A nanobody against a RidA family protein

Our target is a RidA family protein from Sphingomonadales, possibly a single domain of it: MAALVGALGLSAGAWAGPVEYYPTGAPPSARPFSEAVRVDDILYLSGEIGTTESGALASGGLPGEARQVMENIGAKLRKRGLGFDDVFKCTVMLADITRWAEFNAVYINYFKPGRLPARSAFGANGLALGAAVELECSAKFPD

Our starting binder is a nanobody of 113 residues: QVQLQESGGGLVQPGGSLRLSCAASGTNIKLSIMGWYRQAPGKERELVASIGTNGNTFYAESVEGRFTISRDNVKNTLYLQMNSLKPEDTAMYYCRDLIRGSWGQGTQVTVSS

The site is mostly helical, comprising target Pro63, Gly64, Arg67 and a stretch from Ala101 to Asn109, with Ser59, Gly60 and Arg99 in nearby loops. Numbering is sequential along each chain and follows no antibody scheme. Every structure here is a model, and every gain, loss or lack of change is estimated by computation, not measured.

At the outset, the binder's Tyr37 and Arg96 meet target Glu102 with a hydrogen bond and a salt bridge, respectively, while binder Leu47 rests on target Ala101 and Glu102. All three CDR loops contribute contacts. Each variant is made from, and compared with, the best design so far, which we call the template.

1. We begin with two mutations, I33L and S50A. The binder's Ile33, in CDR1, lies against target Val106 and Asn109, and its Ser50, in CDR2, grazes target Ala105. The result is a large predicted loss, and we keep the starting design. The variant has no reliable placement on the target, so there are no new contacts to read, and we cannot yet tell which mutation is responsible.

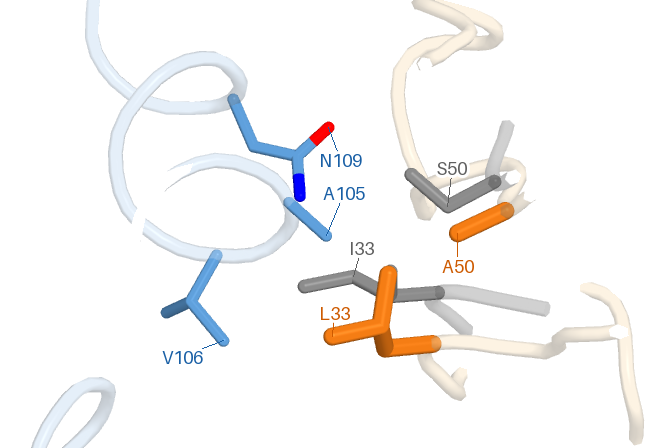
I33L and S50A near target Ala105, Val106 and Asn109, with old side chains gray, new ones orange and target residues blue. In every panel, a dashed line is a polar contact in that particular model; the discussion ignores those that don't recur across predictions.

2. Next come S32T and I99P. Binder Ser32, in CDR1, has no lasting contact with the target, whereas binder Ile99, in CDR3, leans on target Arg67. The modelled interface improves greatly, and both mutations enter the template. Thr32 still makes no steady contact, and Pro99 keeps the packing on Arg67. Elsewhere, binder Arg96 gains a hydrogen bond to the backbone of target Gly60 and packs on target Pro63, while binder Asn54 and Asn56 lose backbone hydrogen bonds to target Asn109 and Phe111, respectively. Proline restricts the backbone and may hold CDR3 in a useful shape, but this pair alone cannot apportion the credit.

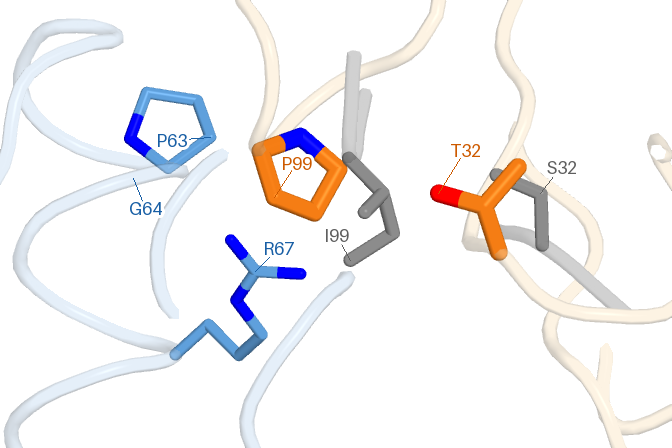
The S32T and I99P variant, with target Pro63, Gly64 and Arg67.

3. G52Q adds a side chain in CDR2, where the binder's glycine just brushes target Asn109. This is expected to hurt badly, and the template stands. No convincing complex emerges. A glycine so near the target helix may leave no room for anything larger.

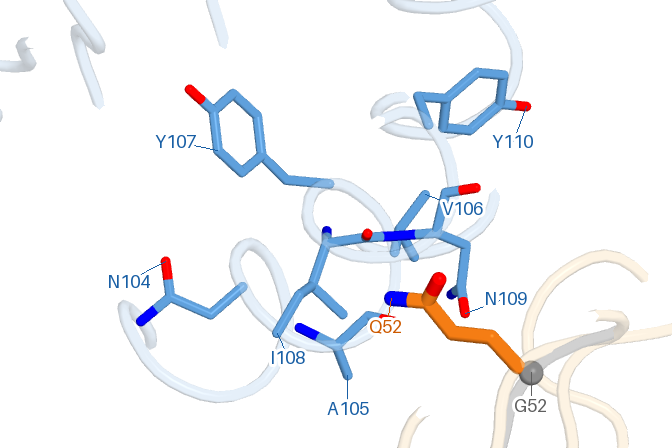
G52Q laid onto the template's pose, beside target residues Asn104 through Tyr110.

4. Now we take I33L by itself. In the template, binder Ile33 sits on target Val106. The predicted effect is strongly negative, so isoleucine stays. Again the model cannot settle on a binding position, which shows that this mutation could account for the first variant's loss. Leucine is the same size but branches farther from the backbone, so shape probably matters here as well as hydrophobicity.

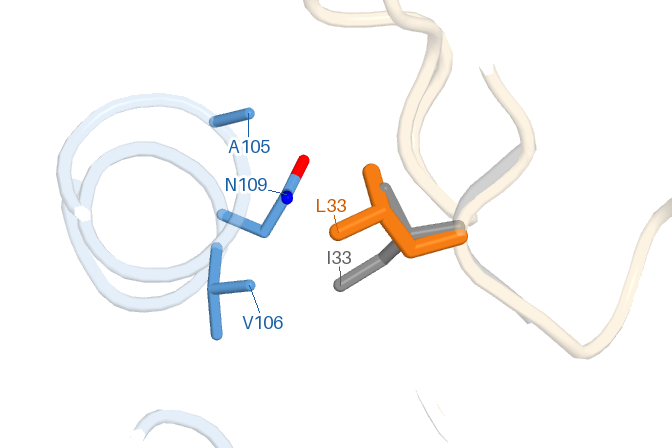
I33L laid onto the template's pose, near target Ala105, Val106 and Asn109.

5. With F58S, we exchange a CDR2 aromatic ring for a small hydroxyl group. Binder Phe58 covers target Ala101, Asn104 and Ala105. The variant is a poorer predicted binder and is set aside. Ser58 holds no steady contact with the target, presumably because it is too short and polar to cover this face of the helix.

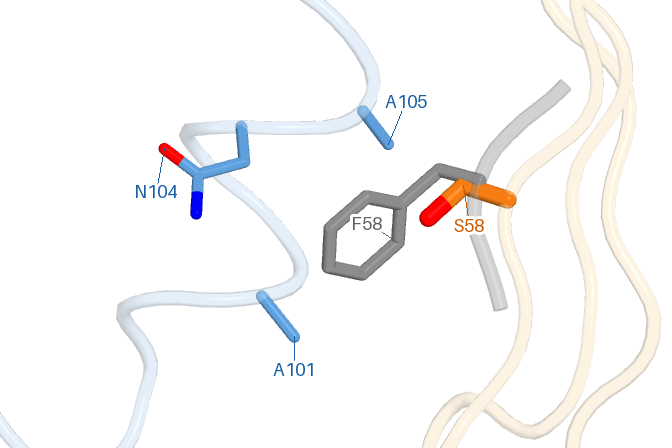
F58S opposite target Ala101, Asn104 and Ala105.

6. L98W puts tryptophan in CDR3, where binder Leu98 nestles against target Pro63. The modelled interface deteriorates sharply, and we retain leucine. This variant cannot be placed with confidence. The likely difficulty is bulk, since a rigid indole needs more space than leucine does.

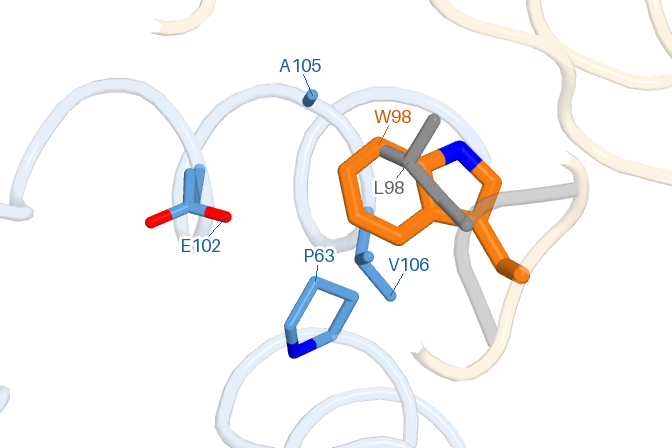
L98W laid onto the template's pose, among target Pro63, Glu102, Ala105 and Val106.

7. We return to binder Phe58, still resting on target Ala101, Asn104 and Ala105, and make F58L. There is a predicted gain, and Leu58 joins the template. It keeps the contact with target Asn104, gives up both alanines and reaches target Ile108. Taken with the serine result, this suggests that the position needs a substantial nonpolar side chain, and that meeting Ile108 is worth more than having a ring.

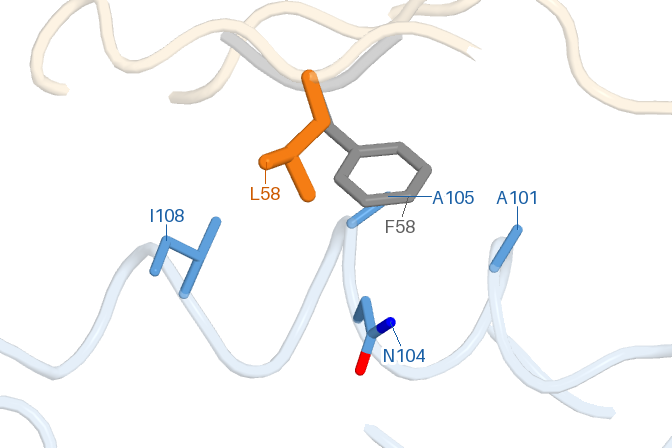
F58L with target Ala101, Asn104, Ala105 and Ile108.

8. L98V shortens the binder's leucine that lies on target Pro63. We get a much poorer predicted binder, and leave the template alone. Val98 still touches Pro63, but binder Arg96 no longer does. Arg96 also moves away from target Arg99, and any relief from separating those positive charges evidently fails to compensate. With both a larger and a smaller residue disfavored, leucine seems to fit the space closely, perhaps supporting Arg96 too.

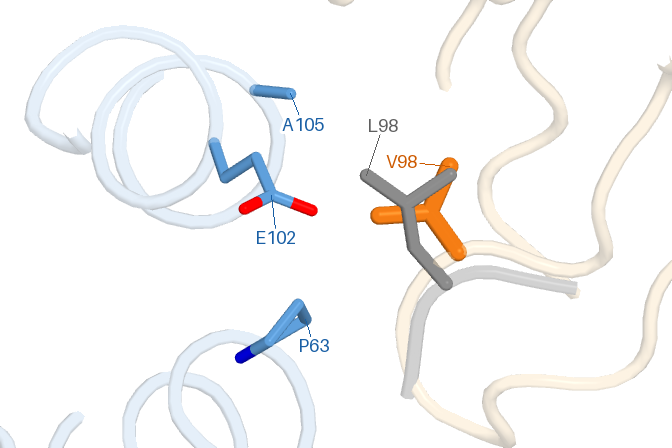
L98V near target Pro63, Glu102 and Ala105.

9. P99L replaces the CDR3 proline that packs against target Arg67. The predicted effect is negative, so proline remains. Leu99 preserves that packing, yet binder Arg96 loses its hydrogen bond to the backbone of target Gly60 and its contact with target Pro63. The cost thus seems to be paid three residues away, as we might expect if proline organizes the loop.

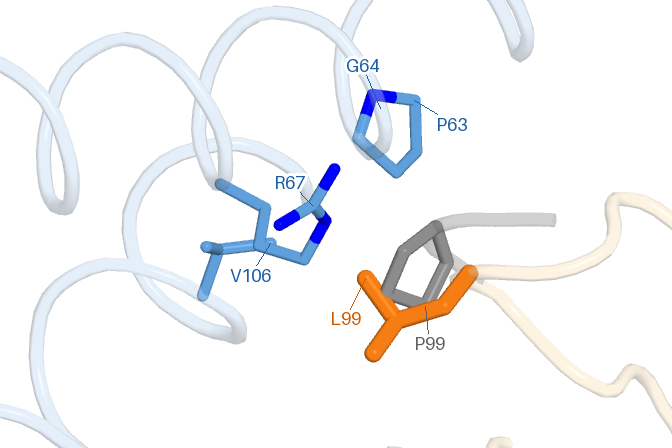
P99L with target Pro63, Gly64, Arg67 and Val106.

10. At the same binder position, P99S trades the ring lying on target Arg67 for a small polar group. A large predicted loss follows, and the template is unchanged. This time there is no dependable pose. Serine offers neither proline's rigidity nor leucine's nonpolar surface, which may explain why it fares worse than leucine.

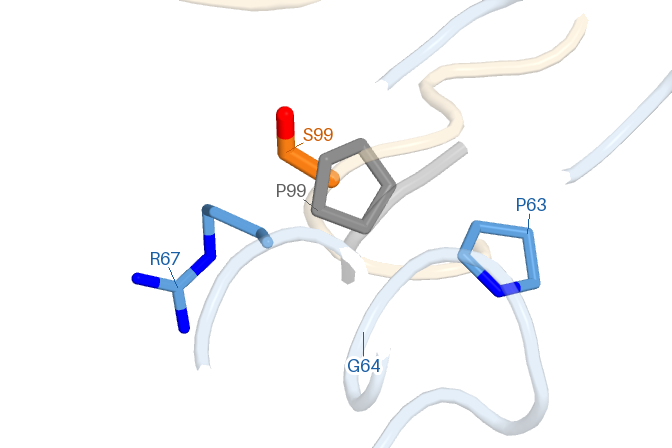
P99S beside target Pro63, Gly64 and Arg67.

11. G52I brings a branched hydrophobic residue to the binder glycine that skims target Asn109. The variant is predicted to bind far more poorly, and we keep glycine. Its position on the target is unresolved. Since polar glutamine and nonpolar isoleucine behave alike, crowding is a more plausible cause than polarity.

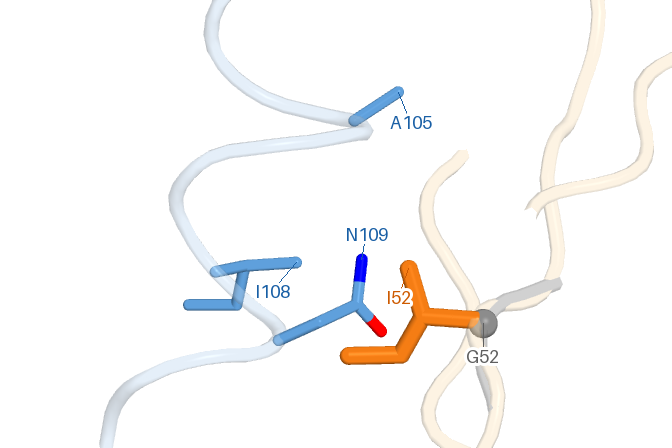
G52I laid onto the template's pose, facing target Ala105, Ile108 and Asn109.

12. G52Y offers an aromatic ring at that same light contact between binder Gly52 and target Asn109. Here the predicted effect is heavily negative, and Gly52 stays. Once more, no well-defined complex forms in the model. Tight space fits all three substitutions, although the loop might also need a backbone conformation that glycine adopts most easily.

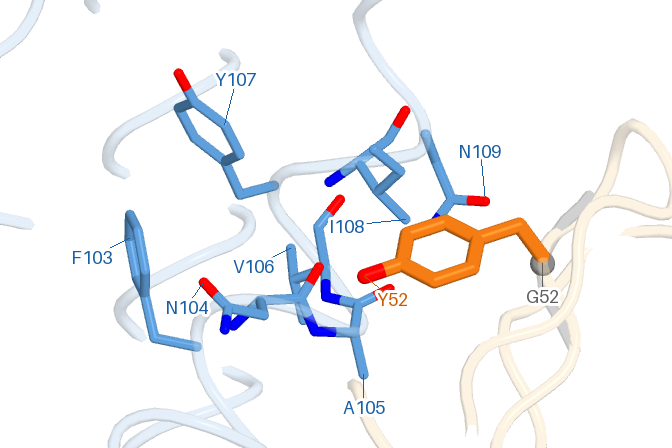
G52Y laid onto the template's pose, alongside target residues Phe103 through Asn109.

13. S50R introduces a long, charged side chain where binder Ser50 lightly touches target Ala105. It is expected to hurt considerably and is not carried forward. The model finds no trustworthy placement. Arginine may be hard to accommodate against this largely nonpolar patch. We cannot judge alanine here, because it appeared only alongside I33L.

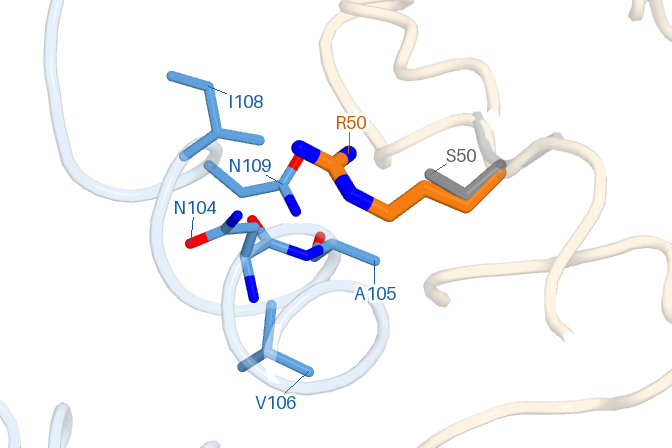
S50R laid onto the template's pose, near target Asn104, Ala105, Val106, Ile108 and Asn109.

14. G101H changes a CDR3 glycine of the binder that makes only glancing contact with target Gly60. The outcome is a large predicted loss, leaving the template as it is. Yet His101 packs on Gly60 and forms a hydrogen bond to its backbone. These contacts do not explain the result, and they remind us that an added bond need not improve a design.

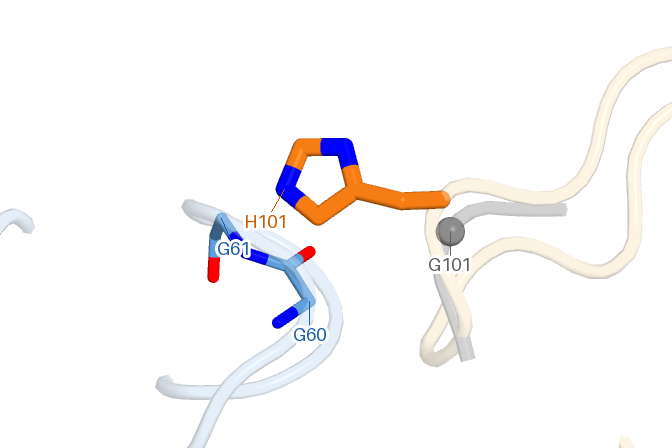
G101H next to target Gly60 and Gly61.

15. N56V takes us to CDR2, where binder Asn56 now only skirts target Ile108, Asn109 and Phe111. This mutation is expected to help, and it becomes part of the template. Val56 packs against target Ile108, which binder Leu58 also touches. A polar group with no steady hydrogen bond has given way to a nonpolar one, probably covering that hydrophobic side chain more effectively.

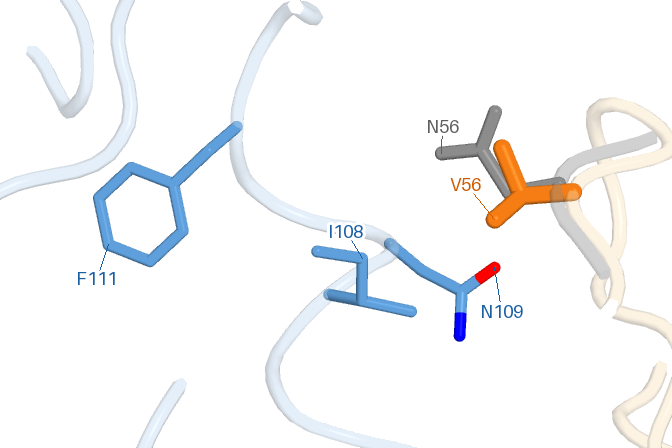
N56V with target Ile108, Asn109 and Phe111.

16. With Val56 in place, we repeat P99L at the binder's contact with target Arg67. The modelled interface deteriorates, and we stay with proline. As before, leucine maintains the Arg67 packing while binder Arg96 lets go of target Gly60 and Pro63. The change in CDR2 apparently leaves this preference in CDR3 intact.

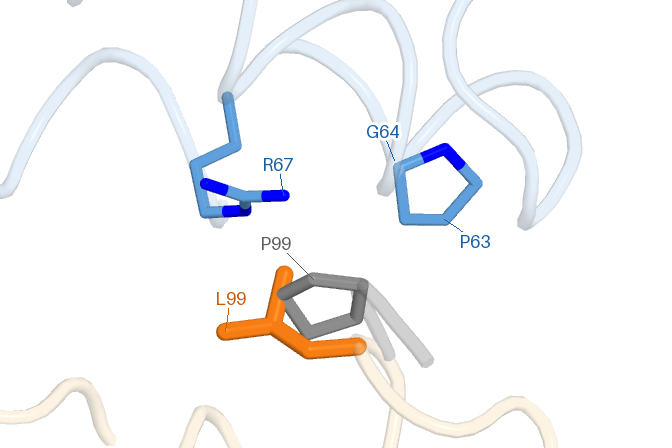
P99L near target Pro63, Gly64 and Arg67.

17. P99I restores the binder's original residue in place of the proline on target Arg67, while retaining Thr32. We see a predicted loss, so the reversal is dropped. Ile99 packs on Arg67, but binder Arg96 loses the same contacts with target Gly60 and Pro63 that it gained in the second variant. This isolates a contribution from proline, probably through loop shape, though it does not tell us whether Thr32 also helps.

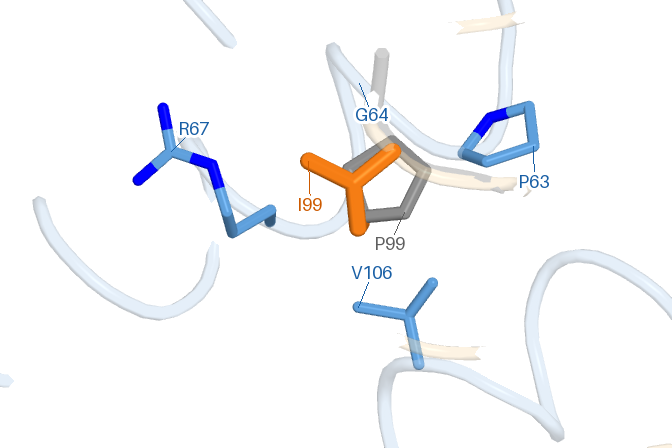
P99I among target Pro63, Gly64, Arg67 and Val106.

18. P99E places a negative charge where binder Pro99 meets the positively charged target Arg67. The variant is a far poorer predicted binder, and the template holds. No salt bridge appears: Glu99 has no persistent target contact, and binder Arg96 again loses target Gly60 and Pro63. Across this series, nonpolar replacements cost less than polar ones, suggesting that the position rewards both packing and backbone restraint.

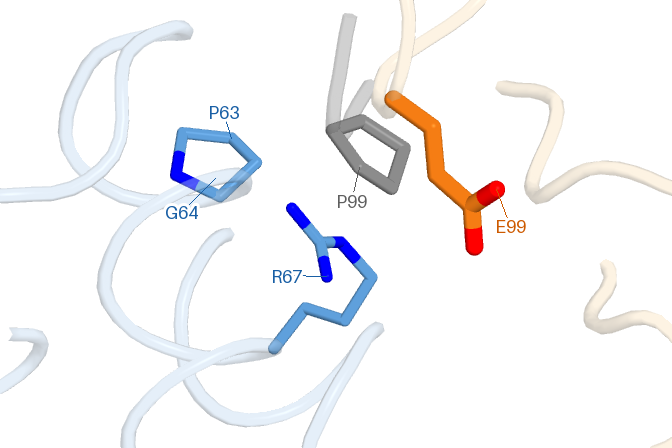
P99E with target Pro63, Gly64 and Arg67.

The best design overall is variant 15, which carries S32T, N56V, F58L and I99P. It is a far better predicted binder than the starting nanobody, and its interface is modelled with confidence.

Its sequence is: QVQLQESGGGLVQPGGSLRLSCAASGTNIKLTIMGWYRQAPGKERELVASIGTNGVTLYAESVEGRFTISRDNVKNTLYLQMNSLKPEDTAMYYCRDLPRGSWGQGTQVTVSS

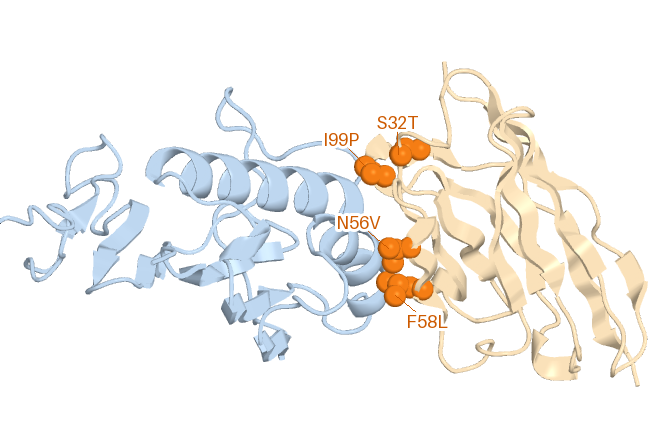
The final complex, with the target pale blue, the binder pale orange and side chains that differ from the start shown as orange spheres.

So what does this target want from a binder? Along its helix, the predictions favor closely fitted aliphatic side chains: binder Ile33 on target Ala105, Val106 and Asn109, binder Val56 on target Ile108, and binder Leu58 on target Asn104 and Ile108. Target Glu102 is met by binder Tyr37, Leu47 and Arg96, with a hydrogen bond, packing and a salt bridge, though these residues were never varied. In CDR3, the predictions favor Leu98 on target Pro63 and Pro99 on target Arg67, an arrangement that appears to help binder Arg96 reach target Gly60 and Pro63.

On the binder, they argue against leucine at 33, arginine at 50, replacing the glycine at 52, serine at 58, tryptophan or valine at 98, and histidine at 101. Above all at 99, they disfavor trading proline for a polar or acidic residue, even with a target arginine close by. What they favor is nonpolar packing of the proper shape, with small residues kept where the two proteins draw close.